# Substitutions in a nanobody against ribosomal protein bS6

The site on small ribosomal subunit protein bS6 from Chloroflexota posed a mixed chemical problem. Its β-strands placed nonpolar and aromatic side chains beside charged ones, so a binder had to cover greasy surface while accommodating groups that are costly to strip of water.

Target sequence: MRDYELMLILHPDVDSERMTVVLDRIRRVISNSGGDIIEEENWGKKRLAFKIANQTDANYHIVSISMDPSLSAELENSLNLLDDVIRHMLVRQEEVAV

Starting nanobody: QVQLQESGGGLVQPGGSLRLSCAASGRTDGKFSEGWFRQAPGKGREFVASIVTGTGLTDYTDSVKGRFTISRDNAKNTMYLQMNNLKPEDTATYYCARSQRLLLTIKLGQVDHWGQGTQVTVSS

In silico complex, binder last:
Amino acid sequence: MRDYELMLILHPDVDSERMTVVLDRIRRVISNSGGDIIEEENWGKKRLAFKIANQTDANYHIVSISMDPSLSAELENSLNLLDDVIRHMLVRQEEVAV
Amino acid sequence: QVQLQESGGGLVQPGGSLRLSCAASGRTDGKFSEGWFRQAPGKGREFVASIVTGTGLTDYTDSVKGRFTISRDNAKNTMYLQMNNLKPEDTATYYCARSQRLLLTIKLGQVDHWGQGTQVTVSS
Repeated sequence: MRDYELMLILHPDVDSERMTVVLDRIRRVISNSGGDIIEEENWGKKRLAFKIANQTDANYHIVSISMDPSLSAELENSLNLLDDVIRHMLVRQEEVAV
Repeated sequence: QVQLQESGGGLVQPGGSLRLSCAASGRTDGKFSEGWFRQAPGKGREFVASIVTGTGLTDYTDSVKGRFTISRDNAKNTMYLQMNNLKPEDTATYYCARSQRLLLTIKLGQVDHWGQGTQVTVSS
């Protein structure tokens, strides 16, 4: 298990129900090896520097996850298939020495 | 190890401008959040502004919105704070900070690396 931060750049009109669909897909992918969502934070609607998927704005949602590193490609592929996910950025967190 | 070094502080009159720089040594890749904190005499260190690498997203404390602009030159591994329309209450030691997490607003406990600070004094 490793800790990751996943930035979701979502369609600007995503509501709570559509967000739940996205989050459930993430859980489905990572739970097979005991992974889960640890915390989440919504940064709200932000202006894009240029249009992505014909949008000028996007909703940014940050998800902290624990997952087996072997699942990262499957997770990213699954996110690429979701219409509400315009882009994503998956970043592995490194442990800080005490 | 990442090391951060501030520069550009000084004495300026109210309404003036100043540009702070924060040069980082060490890791030049990856995704993280960087920002500025400040500490006035007798007060705690407080958040001023942040930037999330890779996205260019920024956040500001309310008292500096519209006057301060944070930016980053990734090729030089250097973060900047452009401070316009400076007020006496902006007088403080300014610290650059980096968190390895992706954070829009950086809390004190989330800072992994601090600079040594640069003094900004706004007075007549």

All structures and outcomes here were computed from models of the complex, not measured. Residues are numbered sequentially along each chain rather than by an antibody scheme.

Initially, Lys31 in the binder's CDR1 lay against the target's Met89 and Val91. In CDR2, Val52, Thr55 and Leu57 together covered the target's Met7, Trp43, Lys46 and Tyr60. CDR3 contributed Arg101, Leu102 and Leu104, which reached the target's Glu5, Glu39, Met7 and Trp43. Each round applied substitutions to the template, the best design so far.

## Round 1: Q100N

Q100N ranked about level with the starting design, which remained the template. Gln100 in CDR3 had only grazed the target's Gln93, Glu94 and Val96, and the shorter Asn grazed just Gln93, so little was at stake.

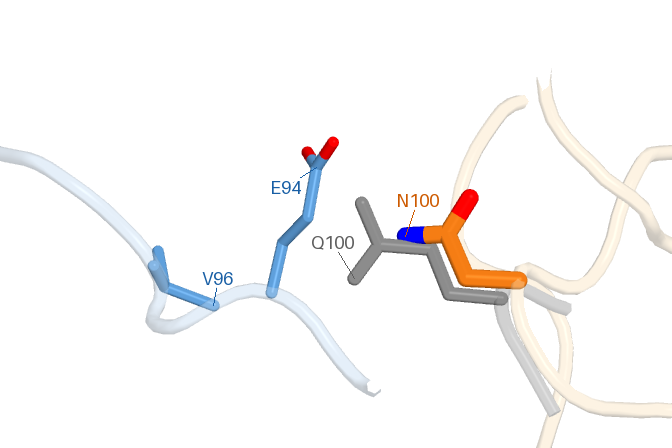
Q100N near the target's Glu94 and Val96, with the old side chain gray, the new one orange and target residues blue. These views use one predicted model apiece and draw its polar contacts as dashes; the discussion ignores those that don't recur across predictions.

## Round 2: L104Y + D112V

L104Y + D112V, both in CDR3, left the ranking essentially unchanged and was not kept. Tyr104 retained leucine's contact with the target's Trp43 and added Lys46, while the binder's Thr55 reached Met89. Val112 lost aspartate's faint contact with the target's Val96. The extra packing brought no net gain.

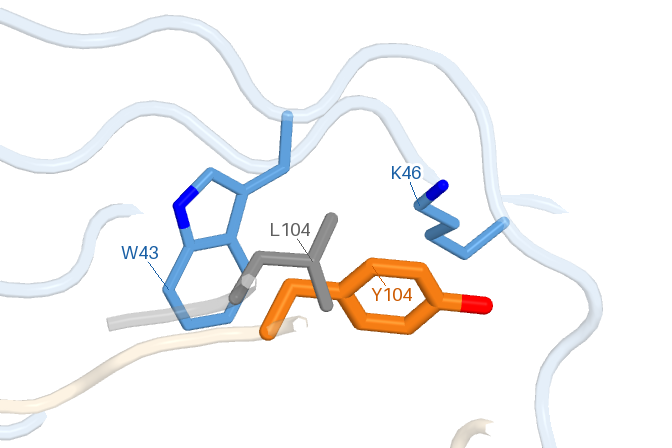
L104Y beside the target's Trp43 and Lys46.

## Round 3: F32L + T55V

F32L + T55V ranked better and became the template. Phe32 in CDR1 had made no stable contact, whereas Leu32 settled against the target's Glu5 and Val91. Val55 stayed on the target's Met7, with a methyl replacing threonine's hydroxyl, plausibly a better match for methionine.

Elsewhere, the binder's Lys31 left Met89 and Val91, its Gln100 gained a backbone hydrogen bond to Gln93, and its Leu102 reached Trp43 and Ile62. Neither substitution was tested alone.

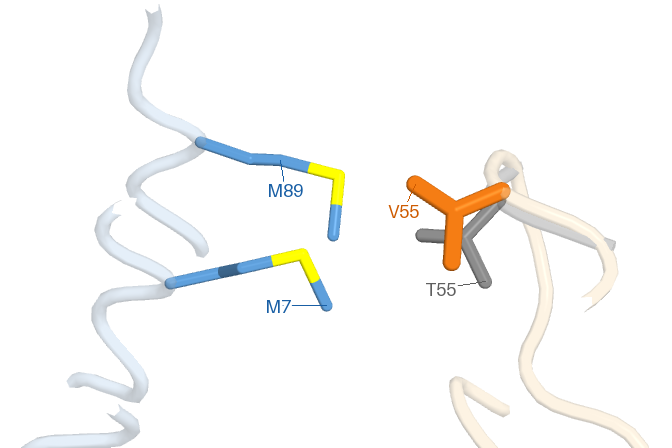
T55V beside the target's Met7 and Met89.

## Round 4: L32F + S33A

L32F + S33A was expected to hurt and was dropped. Restoring Phe32 removed the packing on the target's Glu5 and Val91 and reversed the previous shifts at the binder's Lys31, Gln100 and Leu102. Neither Ser33 nor Ala33 engaged the target, so position 32 seemed the likelier cause.

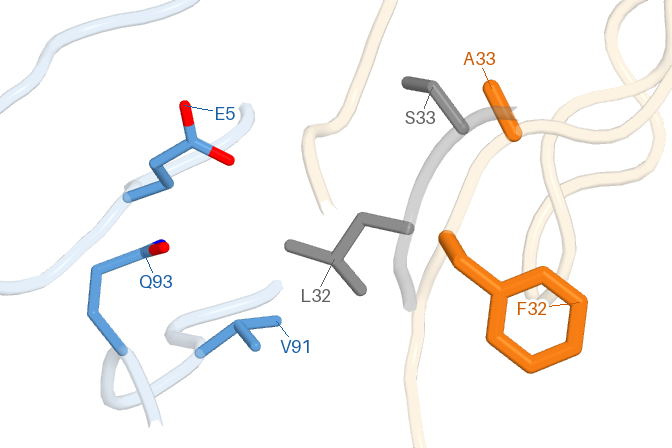
L32F + S33A with the target's Glu5, Val91 and Gln93.

## Round 5: L32G + L102R

L32G + L102R ranked far worse, with no reliable pose, and was discarded. Glycine removed the side chain that had met the target's Glu5 and Val91. Arginine put a charge where Leu102 had nestled among the target's Met7, Trp43, Ile62 and Met89. Either could have disrupted the fit.

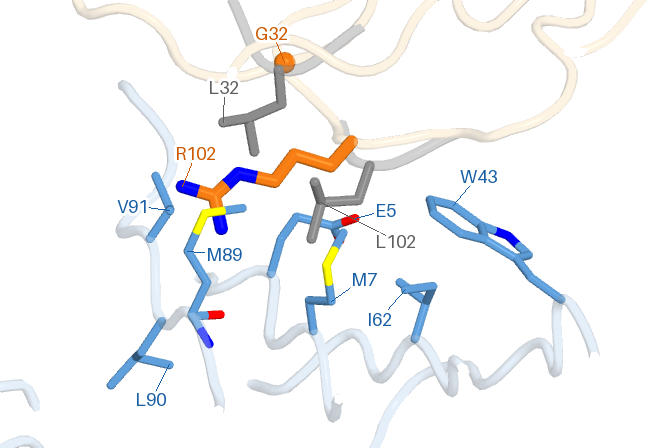
L32G + L102R laid onto the template's pose, near the target's Glu5, Met7, Trp43 and Val91.

## Round 6: R101S + L102P

R101S + L102P was expected to hurt badly and was also rejected. No dependable placement emerged. Serine could not replace Arg101's salt bridges to the target's Glu5 and Glu39. Proline, which lacks an amide hydrogen and constrains the chain, may have been incompatible with Leu102's backbone hydrogen bond to Glu5.

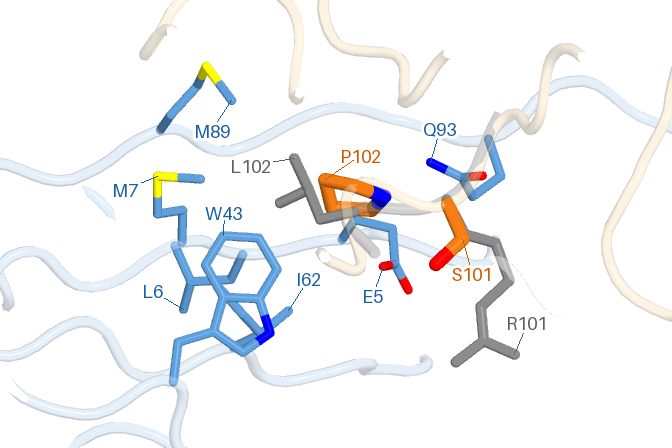
R101S + L102P laid onto the template's pose, near the target's Glu5, Met7, Trp43 and Ile62.

## Round 7: L102Y

L102Y ranked far better and became the template. Tyr102 preserved the backbone hydrogen bond to the target's Glu5 and the packing on Glu5, Met7, Trp43 and Ile62, but gave up Met89. The binder's Val55 gained the target's Tyr60. A broad ring with a polar tip may suit this nonpolar patch bordered by acid, although the contacts alone did not explain so large a gain.

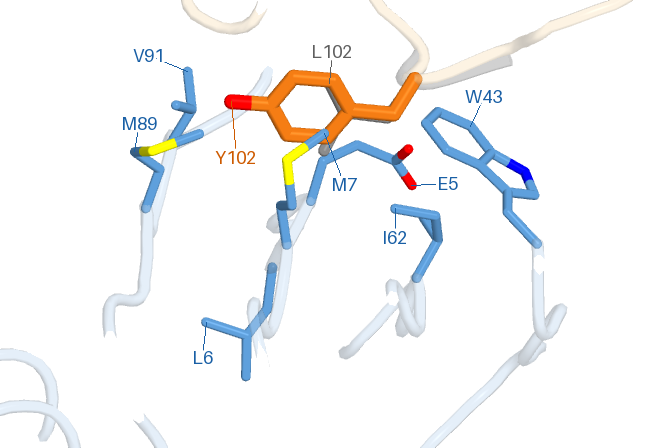
L102Y among the target's Glu5, Met7, Trp43, Ile62 and Met89.

## Round 8: L32Y + V55W

L32Y + V55W ranked far worse and was set aside. Large rings replaced Leu32, on the target's Glu5 and Val91, and Val55, on Met7, Tyr60 and Met89. Crowding was plausible, but the pose was too uncertain to locate it.

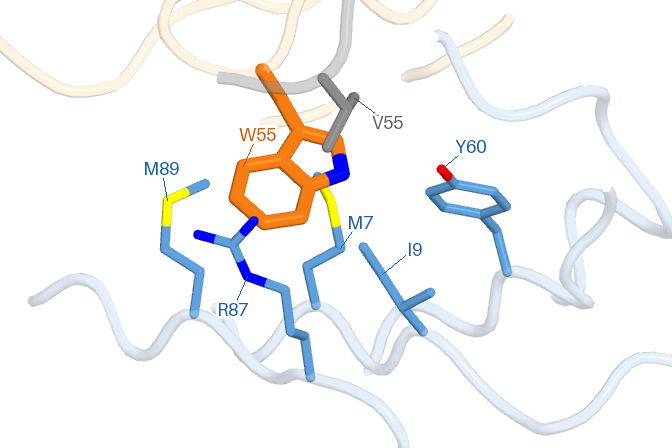
V55W near the target's Met7, Tyr60 and Met89.

## Round 9: Q100N + D112E

Q100N + D112E made no appreciable difference, so the template stood. Asn100 kept the backbone hydrogen bond to the target's Gln93 and exchanged glutamine's bond to the Glu94 backbone for another to Gln93. Neither acid at binder position 112 held a contact.

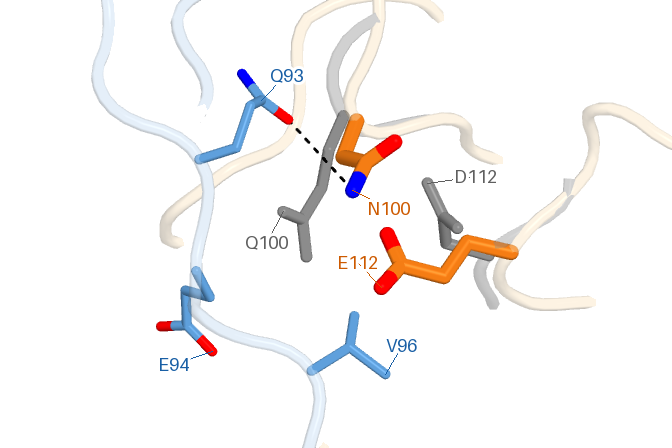
Q100N + D112E with the target's Gln93, Glu94 and Val96.

## Round 10: L108V

L108V ranked about the same and was not adopted. Neither leucine nor the smaller valine at this CDR3 position had lasting contact with the target.

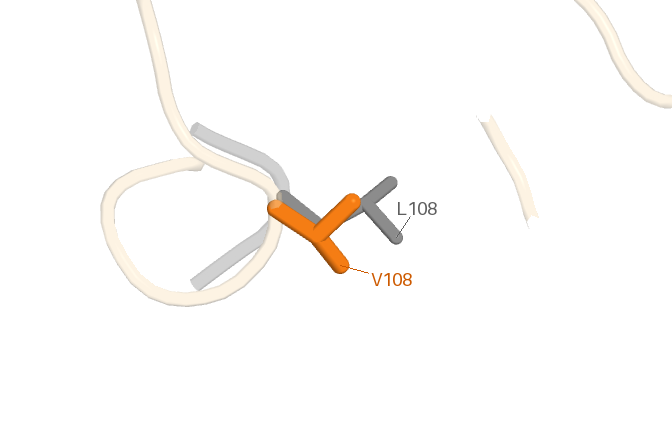
L108V, with no target residue close enough to draw.

## Round 11: L32W + Y102R

L32W + Y102R was expected to hurt severely and was abandoned without a credible pose. Tryptophan may have been too bulky for leucine's place by the target's Val91. Arginine again brought charge to the patch around the target's Met7, Trp43 and Ile62. Their effects could not be separated.

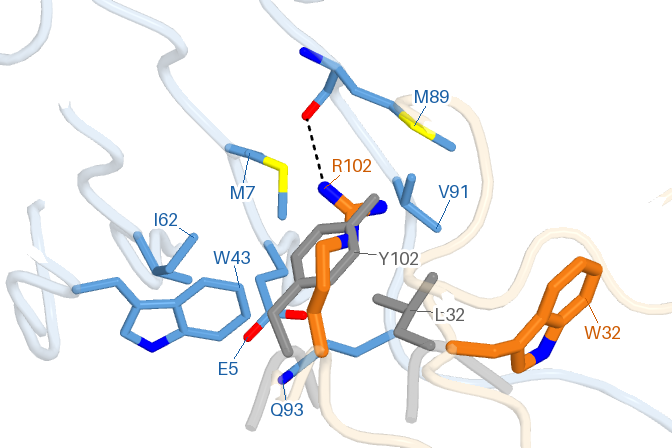
L32W + Y102R near the target's Met7, Trp43, Ile62 and Val91.

## Round 12: L32V + Y102F

L32V + Y102F ranked worse, leaving the template in place. The shorter Val32 no longer held the target's Glu5 and Val91. Phe102 kept tyrosine's contacts and added the target's Leu6, Met89 and Val91, while the binder's Gln100 leaned on Gln93. This wider packing apparently failed to offset the lost leucine, the lost hydroxyl, or both.

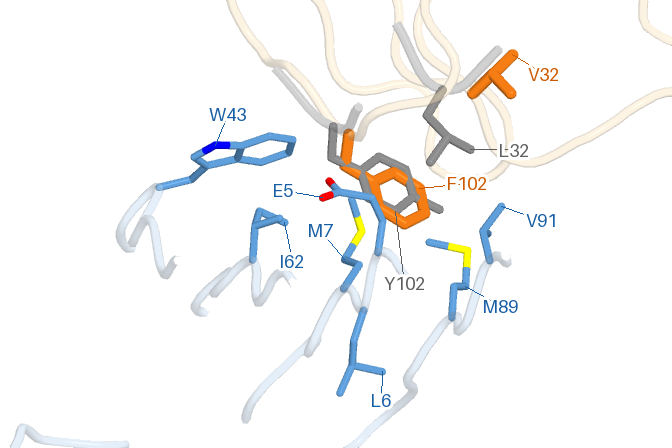
L32V + Y102F with the target's Glu5, Leu6, Met7, Met89 and Val91.

## Round 13: V52H + D112K

V52H + D112K ranked far worse and was dropped, its placement unresolved. Val52 had rested on the target's Trp43, where a larger, polar imidazole might fit poorly. Asp112 had no stable contact, making V52H the stronger suspect, though the charge reversal could also have mattered.

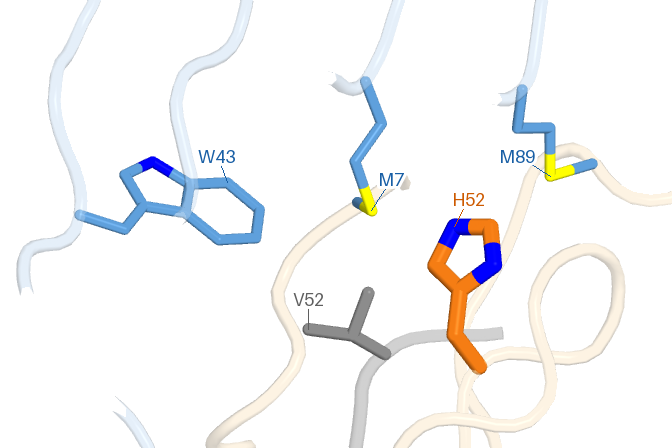
V52H near the target's Met7, Trp43 and Met89.

## Round 14: Y102H + L104Y

Y102H + L104Y was expected to hurt greatly and was not retained. His102 met the same target residues as tyrosine, and Tyr104 again added Lys46 to Trp43. The binder's Arg101 gained a salt bridge to Glu5, but its Val55 lost Tyr60 and its Asp29 approached the like-charged Glu94. Since L104Y had been tolerated in round 2, the smaller, more polar ring at 102 was the likelier liability.

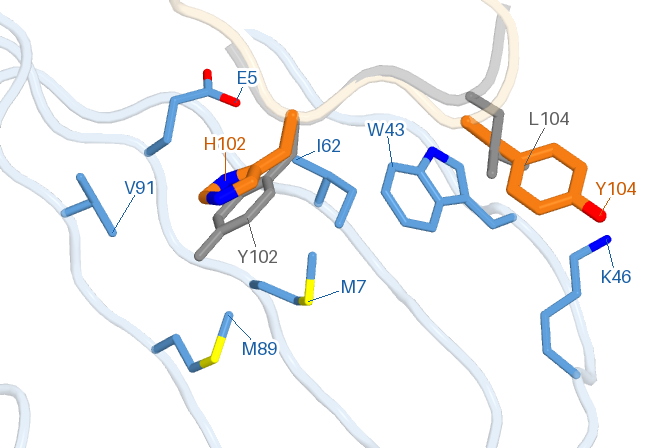
Y102H + L104Y with the target's Glu5, Met7, Trp43, Lys46 and Ile62.

## Round 15: Q100N

Q100N alone ranked on a par with the template and was not kept. Asn100 maintained the backbone hydrogen bond to the target's Gln93 but lost the bond to the Glu94 backbone, which therefore appeared dispensable.

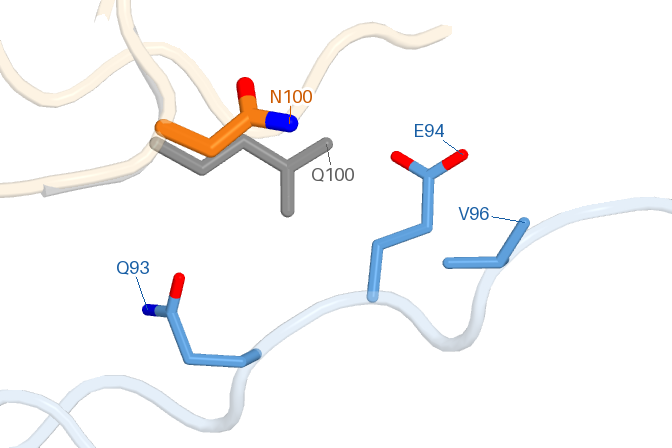
Q100N beside the target's Gln93, Glu94 and Val96.

## Round 16: R101S

R101S ranked worse, so arginine stayed. Arg101 had lain along the target's Glu5 and formed a salt bridge with Glu39, whereas serine only brushed Glu5 and Gln93. This isolated substitution suggested that the acidic patch rewarded a long, positive side chain.

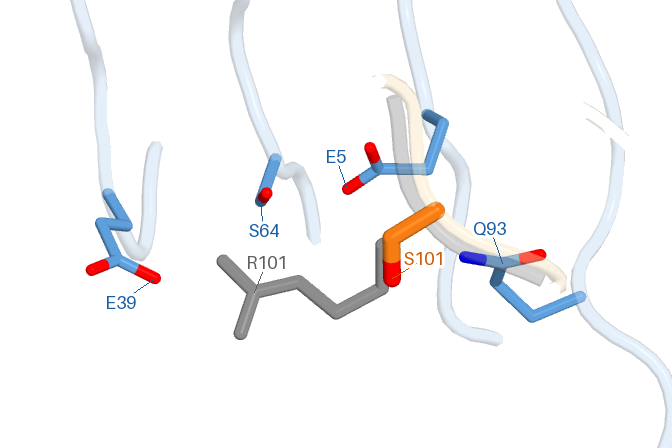
R101S with the target's Glu5, Glu39, Ser64 and Gln93.

## Round 17: Y102L + L103A

Y102L + L103A was expected to hurt and was passed over. Leu102 regained the target's Met89, and the binder's Arg101 added a salt bridge to Glu5. Ala103, like leucine before it, scarcely met the target's Trp43. The decline agreed with round 7's preference for tyrosine at 102.

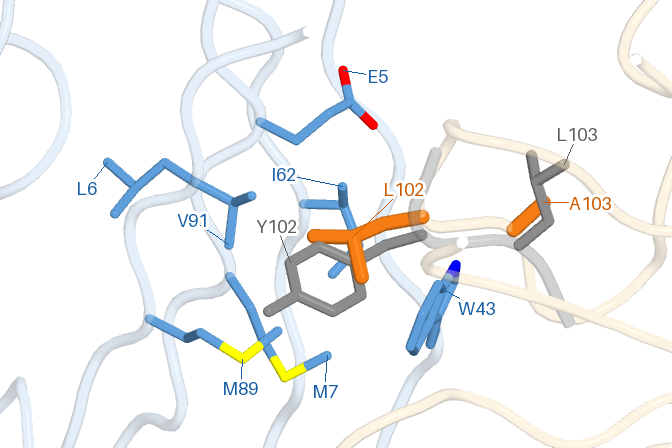
Y102L + L103A with the target's Met7, Trp43, Ile62 and Met89.

## Round 18: L32I + Y102E

L32I + Y102E ranked far worse, gave no trustworthy pose and was rejected. Glu102 would have placed a carboxylate on nonpolar surface beside the target's own Glu5, probably incurring both desolvation and repulsion. Isoleucine's different branching might also have disturbed the packing on the target's Val91.

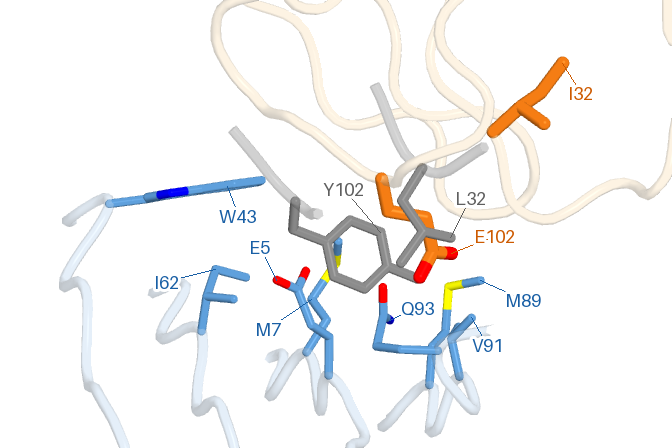
L32I + Y102E near the target's Glu5, Met7, Trp43 and Val91.

## Round 19: Q100V + L103K

Q100V + L103K ranked better and became the template. Leu103 had merely skimmed the target's Trp43, but Lys103 formed salt bridges with Glu39 and Glu41. Val100 kept the backbone hydrogen bond to the target's Gln93 while losing the bond to Glu94, and the binder's Arg101 gained a salt bridge to Glu5. Charge pairing offered the simplest explanation, though neither substitution was isolated.

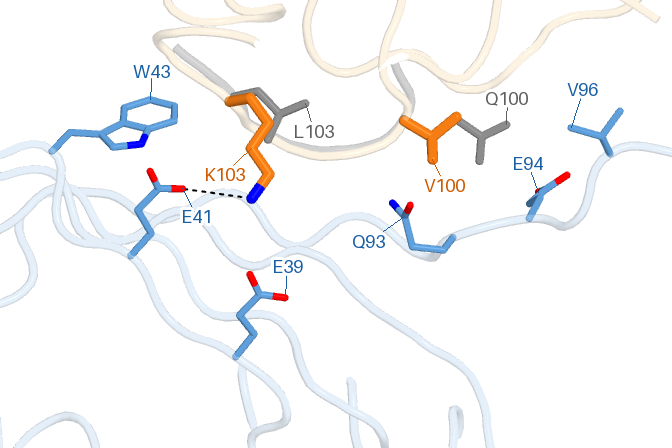
Q100V + L103K with the target's Glu39, Glu41, Trp43 and Gln93.

## The resulting design

The round 19 design was the best overall, carrying F32L + T55V + Q100V + L102Y + L103K. It ranked far better than the start, and its interface was predicted with confidence.

Final sequence: QVQLQESGGGLVQPGGSLRLSCAASGRTDGKLSEGWFRQAPGKGREFVASIVTGVGLTDYTDSVKGRFTISRDNAKNTMYLQMNNLKPEDTATYYCARSVRYKLTIKLGQVDHWGQGTQVTVSS

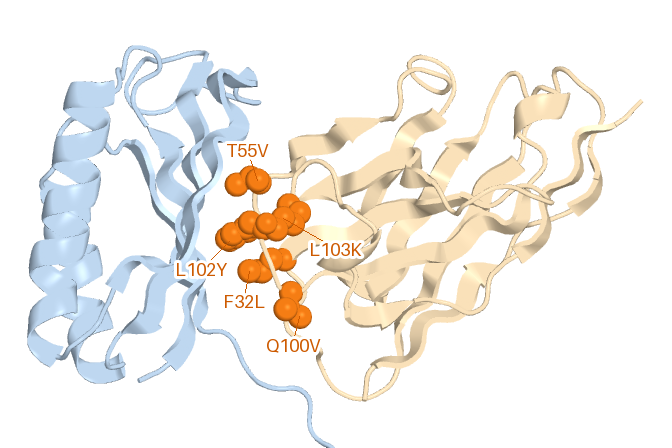
The final complex, with the target pale blue, the binder pale orange and side chains differing from the start as orange spheres.

## What the predictions favored

The predictions favored a nonpolar center flanked by positive charge. Tyrosine at binder position 102 gave the clearest gain, covering the target's Met7, Trp43 and Ile62 while its backbone bonded to Glu5. Around it, the preferred design used aliphatic side chains: Leu32 on the target's Glu5 and Val91, Val55 on Met7, and Val52, Leu57 and Leu104 on Trp43.

The target's acids were best met by long, basic side chains. The binder's Arg101 paired with Glu5 and Glu39 and hydrogen-bonded to Ser64, while Lys103 paired with Glu39 and Glu41. Position 100 bonded to the target's Gln93 through the backbone and accepted varied side chains.

The predictions argued against shortening Arg101. On evidence from paired substitutions, they also disfavored replacing Leu32, putting charge, histidine or proline at 102, and introducing histidine at 52 or tryptophan at 55. Additional contacts alone did not reliably improve a design's ranking.